Mutating a nanobody against a Paenibacillus DUF5071 protein

The target was a DUF5071 domain-containing protein from Paenibacillus, possibly just one domain of it. The site was a patch of helices and neighbouring loops, and the binder was a 123-residue nanobody. All structures and outcomes here were computed rather than measured, and real binding may differ.

Target sequence: MNLRGYLPKDKMDLEGVAHLKTLSSNELIPLIPDLIEWLQDINWPVASELSKLLMPMEDELIPHIKEIVNSNDSQWKYCILSNLVRNFTTRNKVRLKDELMRLSNNPNNEDIKEEIDNLAKEILNSMD

Starting nanobody: QVQLQESGGGLVQAGSSLRLACAATGSTSSIGNMGWYRQAPGKQRGMVAIIGRLGAKQYADSVKGRFTISRDNAKNTVYLQMNSLKPEDTATYYCHARGYDLGGSSGSAYEYWGQGTQVTVSS

Folding the sequences together gives this model.
């Protein structure tokens, strides 16, 4: 089923996000790679609503999150960690433990500027 | 402003392999996700595989373990390696790319499609 017409057209397209809420999890899964592109900046109007939409799909998000947190895009990391991973189950936080420890212990300068190290430590502490 | 050109389709027997390629030209620096979709006669176009610019991959359940998507950034080309082909894989395969103009005030996204390449798998 081709559901690409449901994808947000721009970072302001809250009506598009409302349309996505009518889709089932099975219908959303093939859209996940495109939906997470809208989480590159926590300040984009669509980012908060899309994060809420994606929260039930923790398992499907993990592979994409691993690639993002291993990248050099600290704003994307911040949005993903703050809006999604922080709210994950402990089981799924544990699946990201190696990545969280690296971000906490070996942040680059842009990660420190965006407080990625502090956020990773917060998430690690929540696992205990 | 992105053009996509598929190649590598054909007629093969079940159990065979094919490798599709899709070359992107034009404003390729704006491309985020690329992928492959397919459409059999009388069916809706469906996702086969998507690869992100960071390398994350996602597959339709029906092709997992048989198909592999890869991306060569130097050639702006995405590939689909199709192994253990089945008659139900018969379809027109379309290359797809989603481009972004995120530096602008609106932060818009755009869809690009190739013309399609036919894959036919006989029993």

Residues are numbered sequentially along each chain, not by an antibody scheme. The target's helices presented acidic D34 and E37 beside P33 and W38, with H64, E67, I68 and W76 forming an adjoining surface. The nanobody's CDR1 and CDR2 lay over this region. Its CDR3 followed the target loop from P8 to K11, and joined framework residues in surrounding the target's R4. Each mutant was made from, and compared with, the best design up to that point, called the reference. All mutations were in the nanobody.

1. The first mutant combined N33T in CDR1 with R98I in CDR3. N33 had rested on the target's P33 and hydrogen-bonded to its backbone and to D34. R98 had lain against L7 and D34 and bonded to the P8 backbone, despite the like charge of R4 nearby. The result was a predicted loss. T33 kept a bond to D34, but I98 only grazed the target, and the binder's M47, L54 and A56 also gave up some packing. Losing arginine's reach may have mattered, though the two mutations could not be separated.

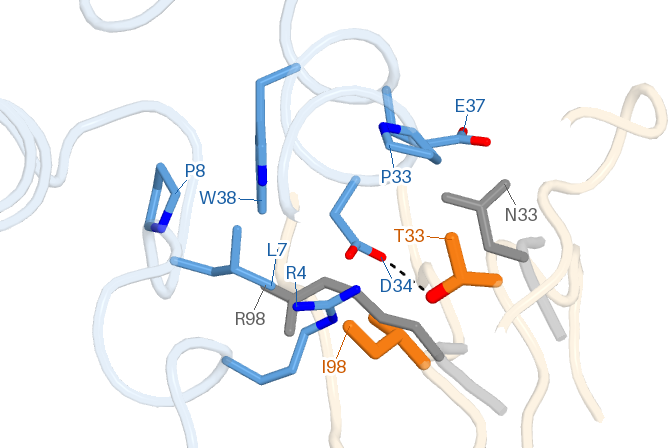
R98I and N33T near target R4, L7, P8, P33 and D34, with old side chains gray, new ones orange and target residues blue. Dashes in these pictures mark polar contacts in a single prediction; only those that persist from model to model count as bonds in the text.

2. N33H alone put an imidazole ring where the small amide had met the target's P33 and D34. This mutant scored far below the reference. The model could no longer place the nanobody with confidence, so there were no new contacts to read. A ring may simply have been too bulky so close to the helix.

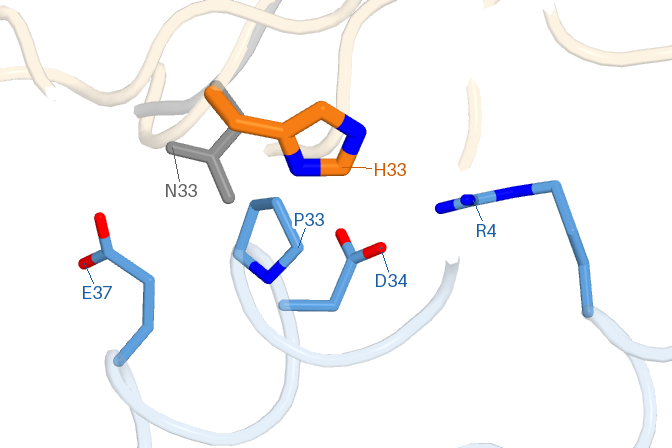
N33H with target R4, P33, D34 and E37.

3. In CDR2, Q58D replaced a glutamine that had touched the target's I29 and P33 and hydrogen-bonded to H64 and the I29 backbone. It was predicted to be very harmful, and no reliable binding arrangement emerged. Aspartate is shorter, negatively charged and unable to donate a hydrogen bond to a backbone carbonyl, any of which could have contributed.

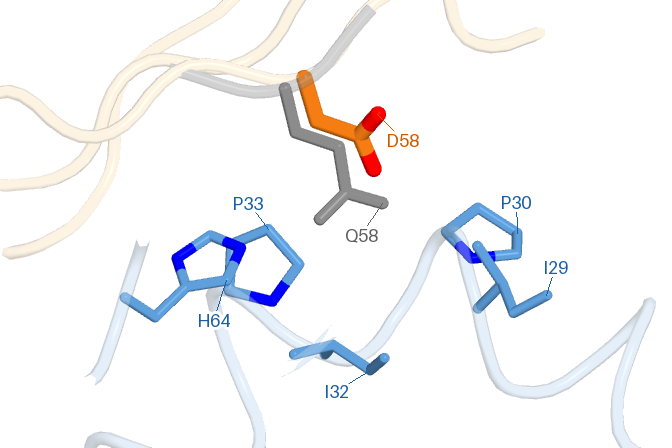
Q58D with target I29, P30, P33 and H64.

4. G104S added a small polar side chain in CDR3, where glycine had only brushed the target's K11. Here came a predicted gain, and the mutant became the reference. Serine's own contact stayed marginal. Elsewhere, the binder's framework Q44 gained packing and a hydrogen bond with the target's M1, while its G107 lost a backbone bond to K11. The local contacts did not explain the gain, though replacing a flexible glycine may have steadied the loop.

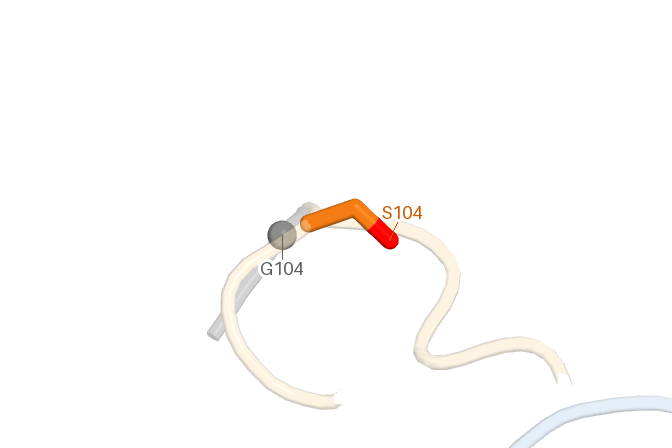
G104S, with no target residue close enough to be drawn.

5. L54F in CDR2 was paired with S108G in CDR3. L54 had nestled among the target's E67, I68, S71 and W76, whereas S108 had merely skimmed K9 and D10. The pair scored below the reference. F54 met the same residues as leucine, and G108 remained on the fringe, so the contacts offered little explanation. A poorer fit for the ring and a looser CDR3 were both possible.

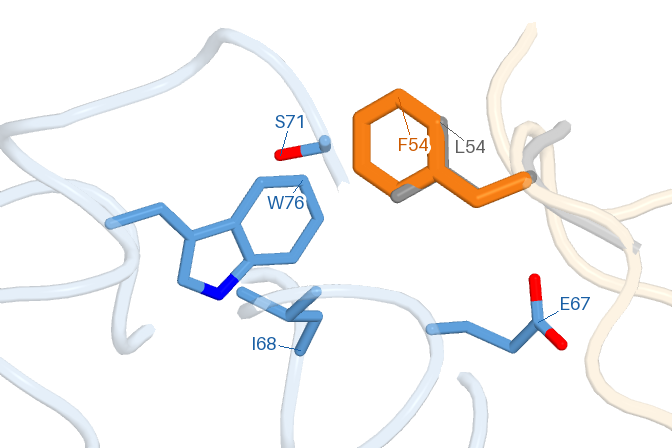
L54F with target E67, I68, S71 and W76.

6. L54V shortened that same leucine beside the target's I68 and W76, while R98F replaced the arginine spanning L7, P8 and D34. Together they were predicted to be harmful. V54 kept leucine's partners, but F98 made only glancing contact and lost the P8 bond. The binder's R53 gained a salt bridge to D73 and contact with W76, evidently without making up the difference. Suspicion fell on position 98, although valine was not cleared.

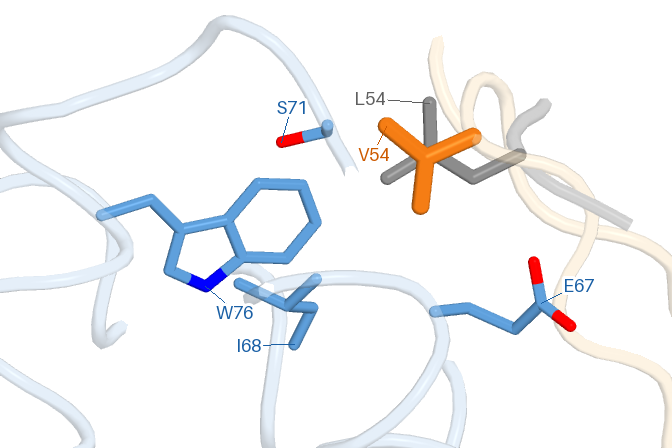
L54V with target E67, I68, S71 and W76.

7. E111T removed the CDR3 glutamate that had formed a salt bridge with the target's R4. A large predicted loss followed, and the nanobody's placement became uncertain. Short, neutral threonine could not replace that charge pairing. The glutamate may also have made it easier for the binder's R98 to sit so near another arginine.

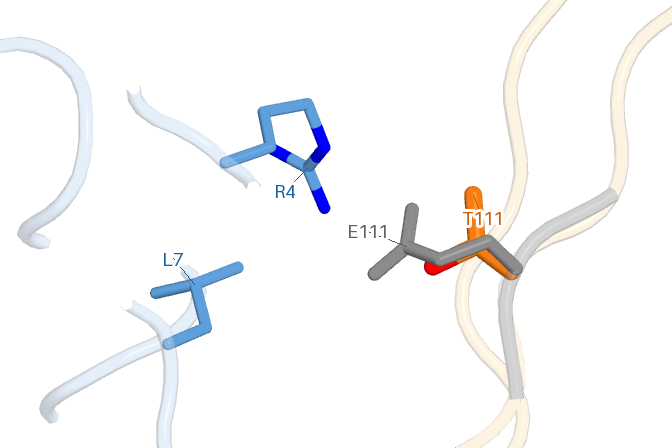
E111T with target R4 and L7.

8. R98E reversed the charge of the binder residue that had sat close to the target's R4, touched L7 and D34, and bonded to the P8 backbone. The mutant scored far below the reference and yielded no trustworthy complex. Although glutamate might have attracted R4, it would also have faced acidic D34, and it could not donate a bond to a backbone carbonyl. Arginine's useful contacts apparently outweighed the nearby repulsion.

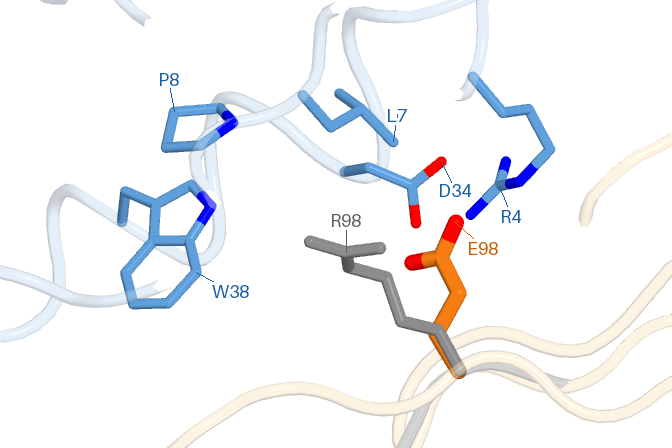
R98E laid onto the earlier design's pose, with target R4, L7, P8, D34 and W38.

9. N33D came with A56N in CDR2. N33 had bonded to the target's D34 and P33 backbone, and A56 had fitted against H64 and E67. The combination was predicted to be strongly harmful, and the model settled on no dependable docking. Aspartate would have put a negative charge beside D34, while asparagine might have crowded the space alanine occupied. Either could have been responsible.

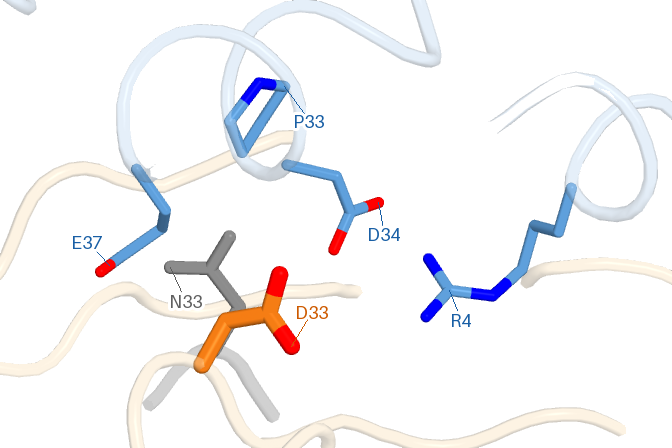
N33D with target R4, P33, D34 and E37.

10. R53Y in CDR2 was combined with S108T in CDR3. In the current reference, R53 lay only loosely by the target's E37, Q40 and W76, and S108 by K9 and D10. This gave a large predicted loss. Y53 found no stable partner, T108 stayed peripheral, and the binder's M47 lost contact with P30. Arginine had formed a salt bridge with E37 in the starting design, so its charge may have helped even when loosely placed, but it was not tested alone here.

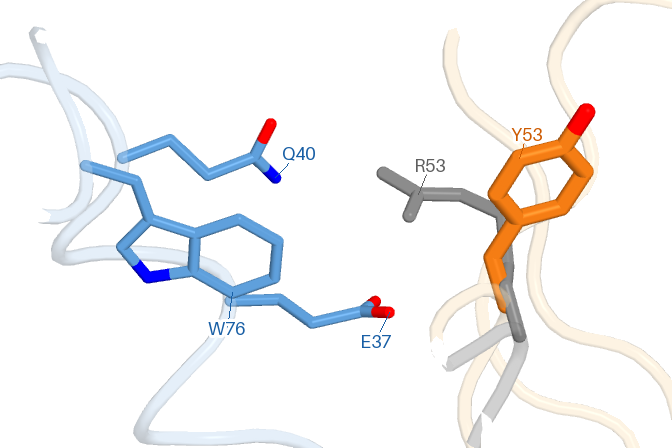
R53Y with target E37, Q40 and W76.

11. Y100T and G107E both altered CDR3. Y100 had leaned on the target's E37 and W38, while G107 had lightly touched K9, D10, K11 and W38. The mutant scored below the reference. E107 did make a salt bridge with K11 and reach W44, but T100 hardly met W38, and the binder's S106 lost its backbone bond to K11. The new charge pair seemed not to repay the lost aromatic packing and backbone pairing.

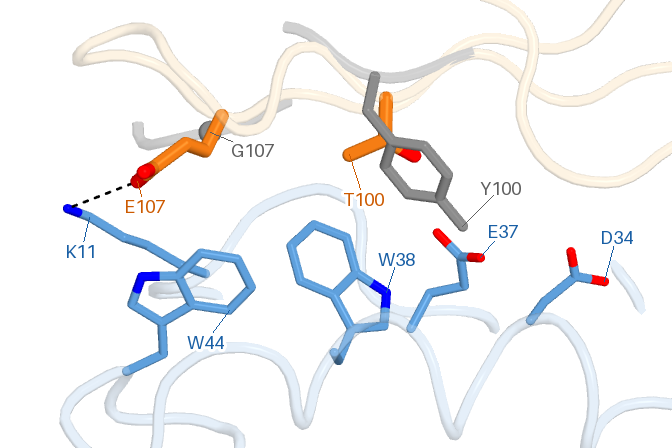
G107E and Y100T with target K11, E37, W38 and W44.

12. Q58D was tried again, now in the design carrying G104S, where glutamine still touched the target's P33 and bonded to H64 and the I29 backbone. Once more the predicted loss was large. This time the contacts could be read: D58 kept P33 and H64 but lost the I29 bond, and the binder's Q44 lost its bond to M1. These changes looked modest for such a drop, suggesting that negative charge was itself unwelcome on this largely acidic face.

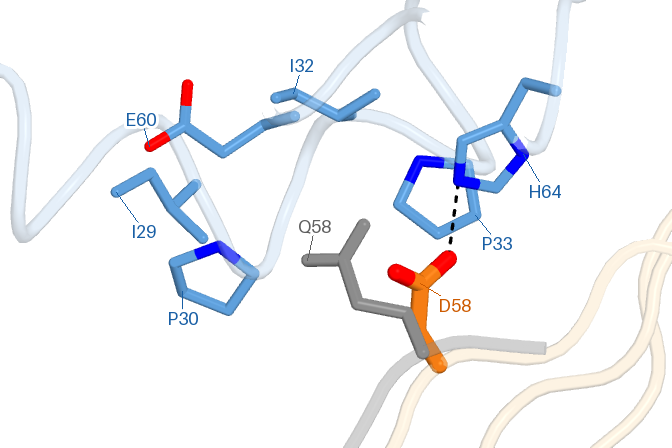
Q58D with target I29, P33, E60 and H64.

13. S106F placed a large ring in CDR3, where serine had touched the target's D10 and paired backbone to backbone with K11. It was predicted to be harmless, scoring about level with the reference, and was not carried forward. F106 kept both interactions. The binder's Y100 gained a bond to E37 as its Q44 lost one to M1. Position 106 probably worked mainly through its backbone, leaving the side chain some freedom.

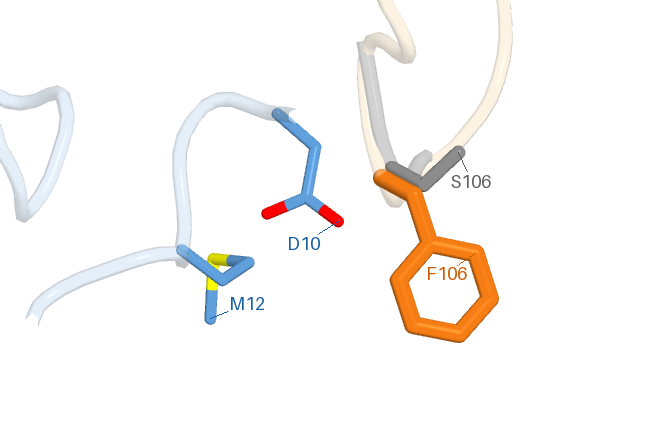
S106F with target D10 and M12.

14. R53P exchanged the arginine hovering by the target's E37, Q40 and W76 for proline. The mutant scored below the reference. P53 just grazed E37, and a new bond from the binder's Y100 to E37 did not rescue it. Like tyrosine, proline removed a positive charge near an acidic residue, and it may also have constrained CDR2.

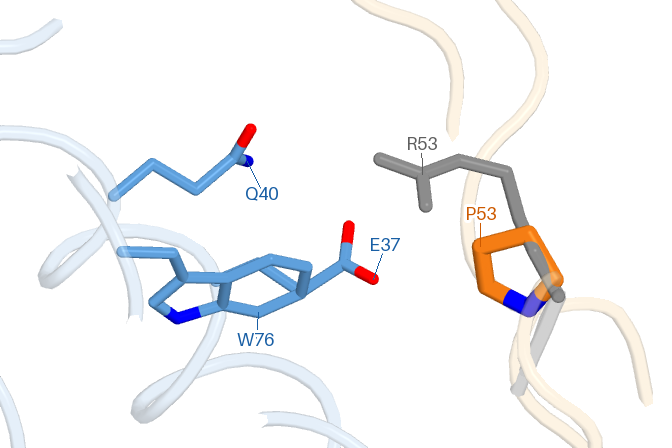
R53P with target E37, Q40 and W76.

15. R98P and Y100F were made together. R98 had engaged the target's L7, P8 and D34, and Y100 had lain over E37 and W38. The outcome was a predicted loss. F100 preserved tyrosine's packing, and the binder's R53 gained contact with W76, but P98 lost the P8 bond and scarcely reached R4 or D34. Position 98 was the likelier cause, in keeping with its other replacements, though the missing tyrosine hydroxyl could have played a part.

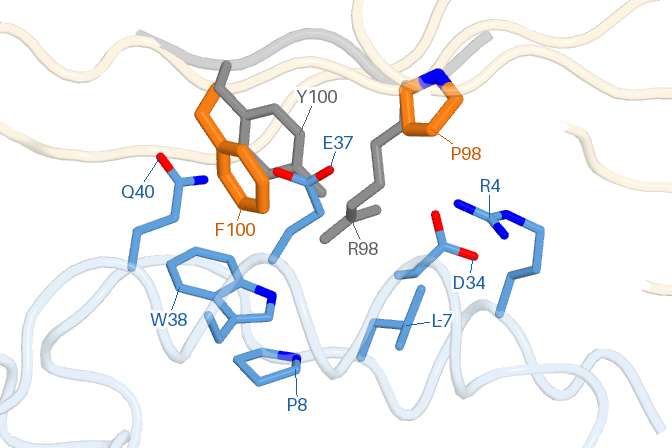
R98P and Y100F with target L7, P8, D34, E37 and W38.

16. N33T returned, this time with S108N. N33 had bonded to the target's D34 and P33 backbone, and S108 had sat at the edge of K9 and D10. The pair was predicted to be helpful and became the reference, retaining G104S. T33 fitted against P33 and D34 and kept the D34 bond, while N108 remained marginal. The binder's S104 gained a backbone bond to K11 and its R53 met W76, although Q44 and Q58 lost their hydrogen bonds to the target. Neither mutation could take sole credit, but threonine was evidently acceptable at 33, which pointed toward R98I as the problem in the first mutant.

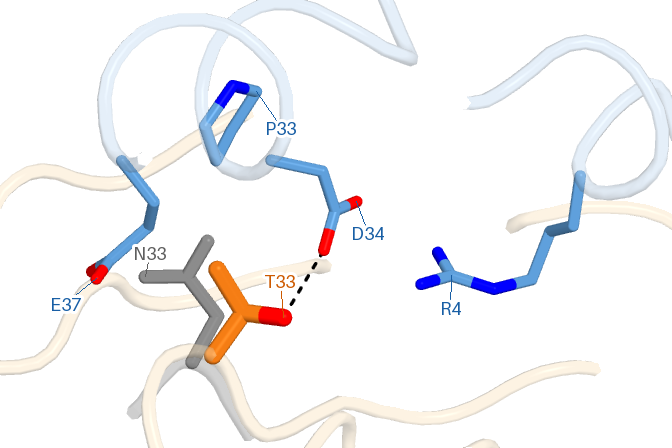
N33T with target R4, P33, D34 and E37.

17. G32Y in CDR1 and A56H in CDR2 enlarged two small residues. G32 had only skirted the target's E37, and A56 had sat against H64 and E67. The mutant scored far below the reference. Yet Y32 reached E37 and Q40, and H56 spread across P33, I36, H64, E67 and W76, bonding to E37 and the P33 backbone. Meanwhile the binder's R53 left W76, L54 left E67, and L102 lost a backbone bond to K11. The rings may have won their contacts by displacing a better arrangement.

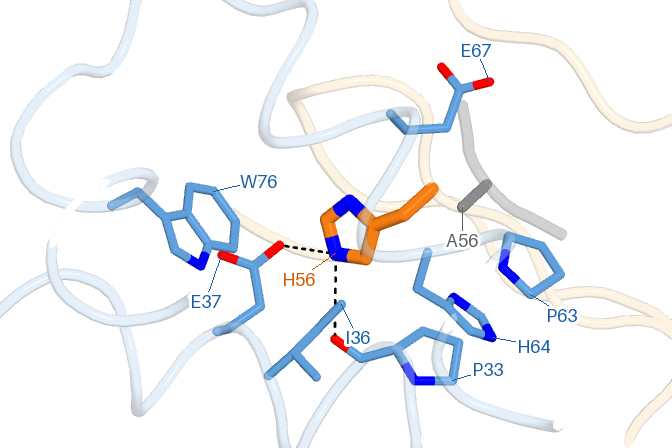
A56H with target P33, I36, E37, H64, E67 and W76.

18. G107P stiffened CDR3 at the glycine that had skimmed the target's K9, D10, K11 and W38. It was predicted to be harmful. Proline pressed against K11, and new bonds formed from the binder's S105 to K11 and Y100 to D34. However, L102, S104 and S106 all lost their backbone bonds to K11. As with glutamate at this position, closer contact with K11 accompanied lost backbone pairing, suggesting that glycine suited the loop's shape.

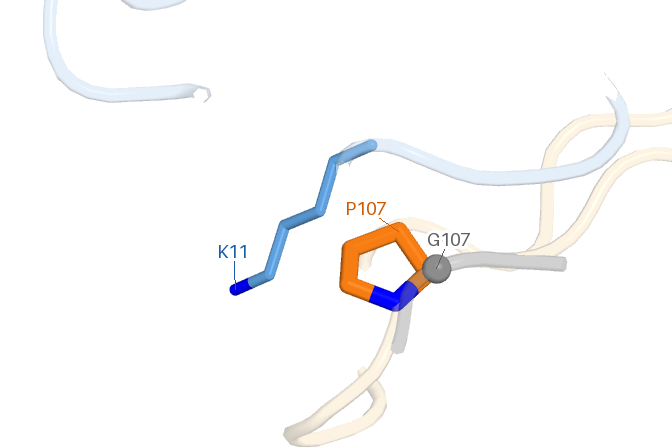
G107P with target K11.

The best design overall was mutant 16, carrying N33T, G104S and S108N. It showed a large predicted gain over the start, with a confidently modelled interface.

Final nanobody: QVQLQESGGGLVQAGSSLRLACAATGSTSSIGTMGWYRQAPGKQRGMVAIIGRLGAKQYADSVKGRFTISRDNAKNTVYLQMNSLKPEDTATYYCHARGYDLGSSSGNAYEYWGQGTQVTVSS

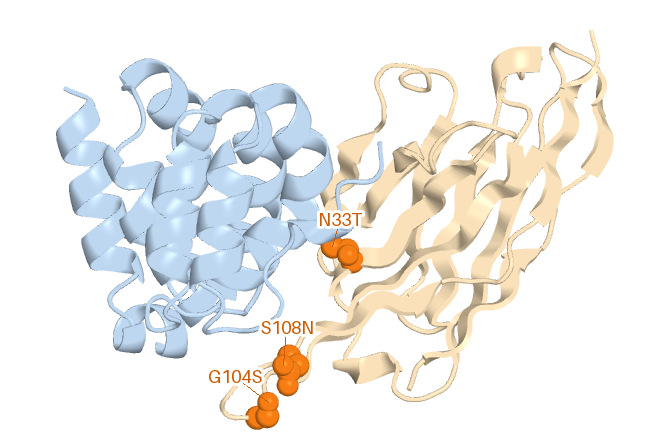
The whole final complex, with the target pale blue, the binder pale orange and side chains that differ from the start as orange spheres.

For this target, the predictions favored an acidic E111 against the target's R4, with the binder's Y37, H96 and W113 around it, though those three were never varied. They favored arginine at 98, reaching the target's L7, P8 and D34, and at 53, near E37. Against the helices, the preferred binder residues were a small neutral hydrogen-bonding one at 33 and glutamine at 58. Leucine at 54 and an aromatic ring at 100 supplied packing, though neither was tested alone. Along the target's K9 to K11 loop, backbone pairing seemed to matter most, with serine favored at 104, glycine at 107, and room for a larger side chain at 106.

The predictions argued against negative charge at binder positions 58 and 98, and probably 33, against proline at 53 or 107, and against histidine at 33 or rings at 32 and 56 together. Added contacts brought no predicted benefit when they came with the loss of backbone bonds to the target's K11.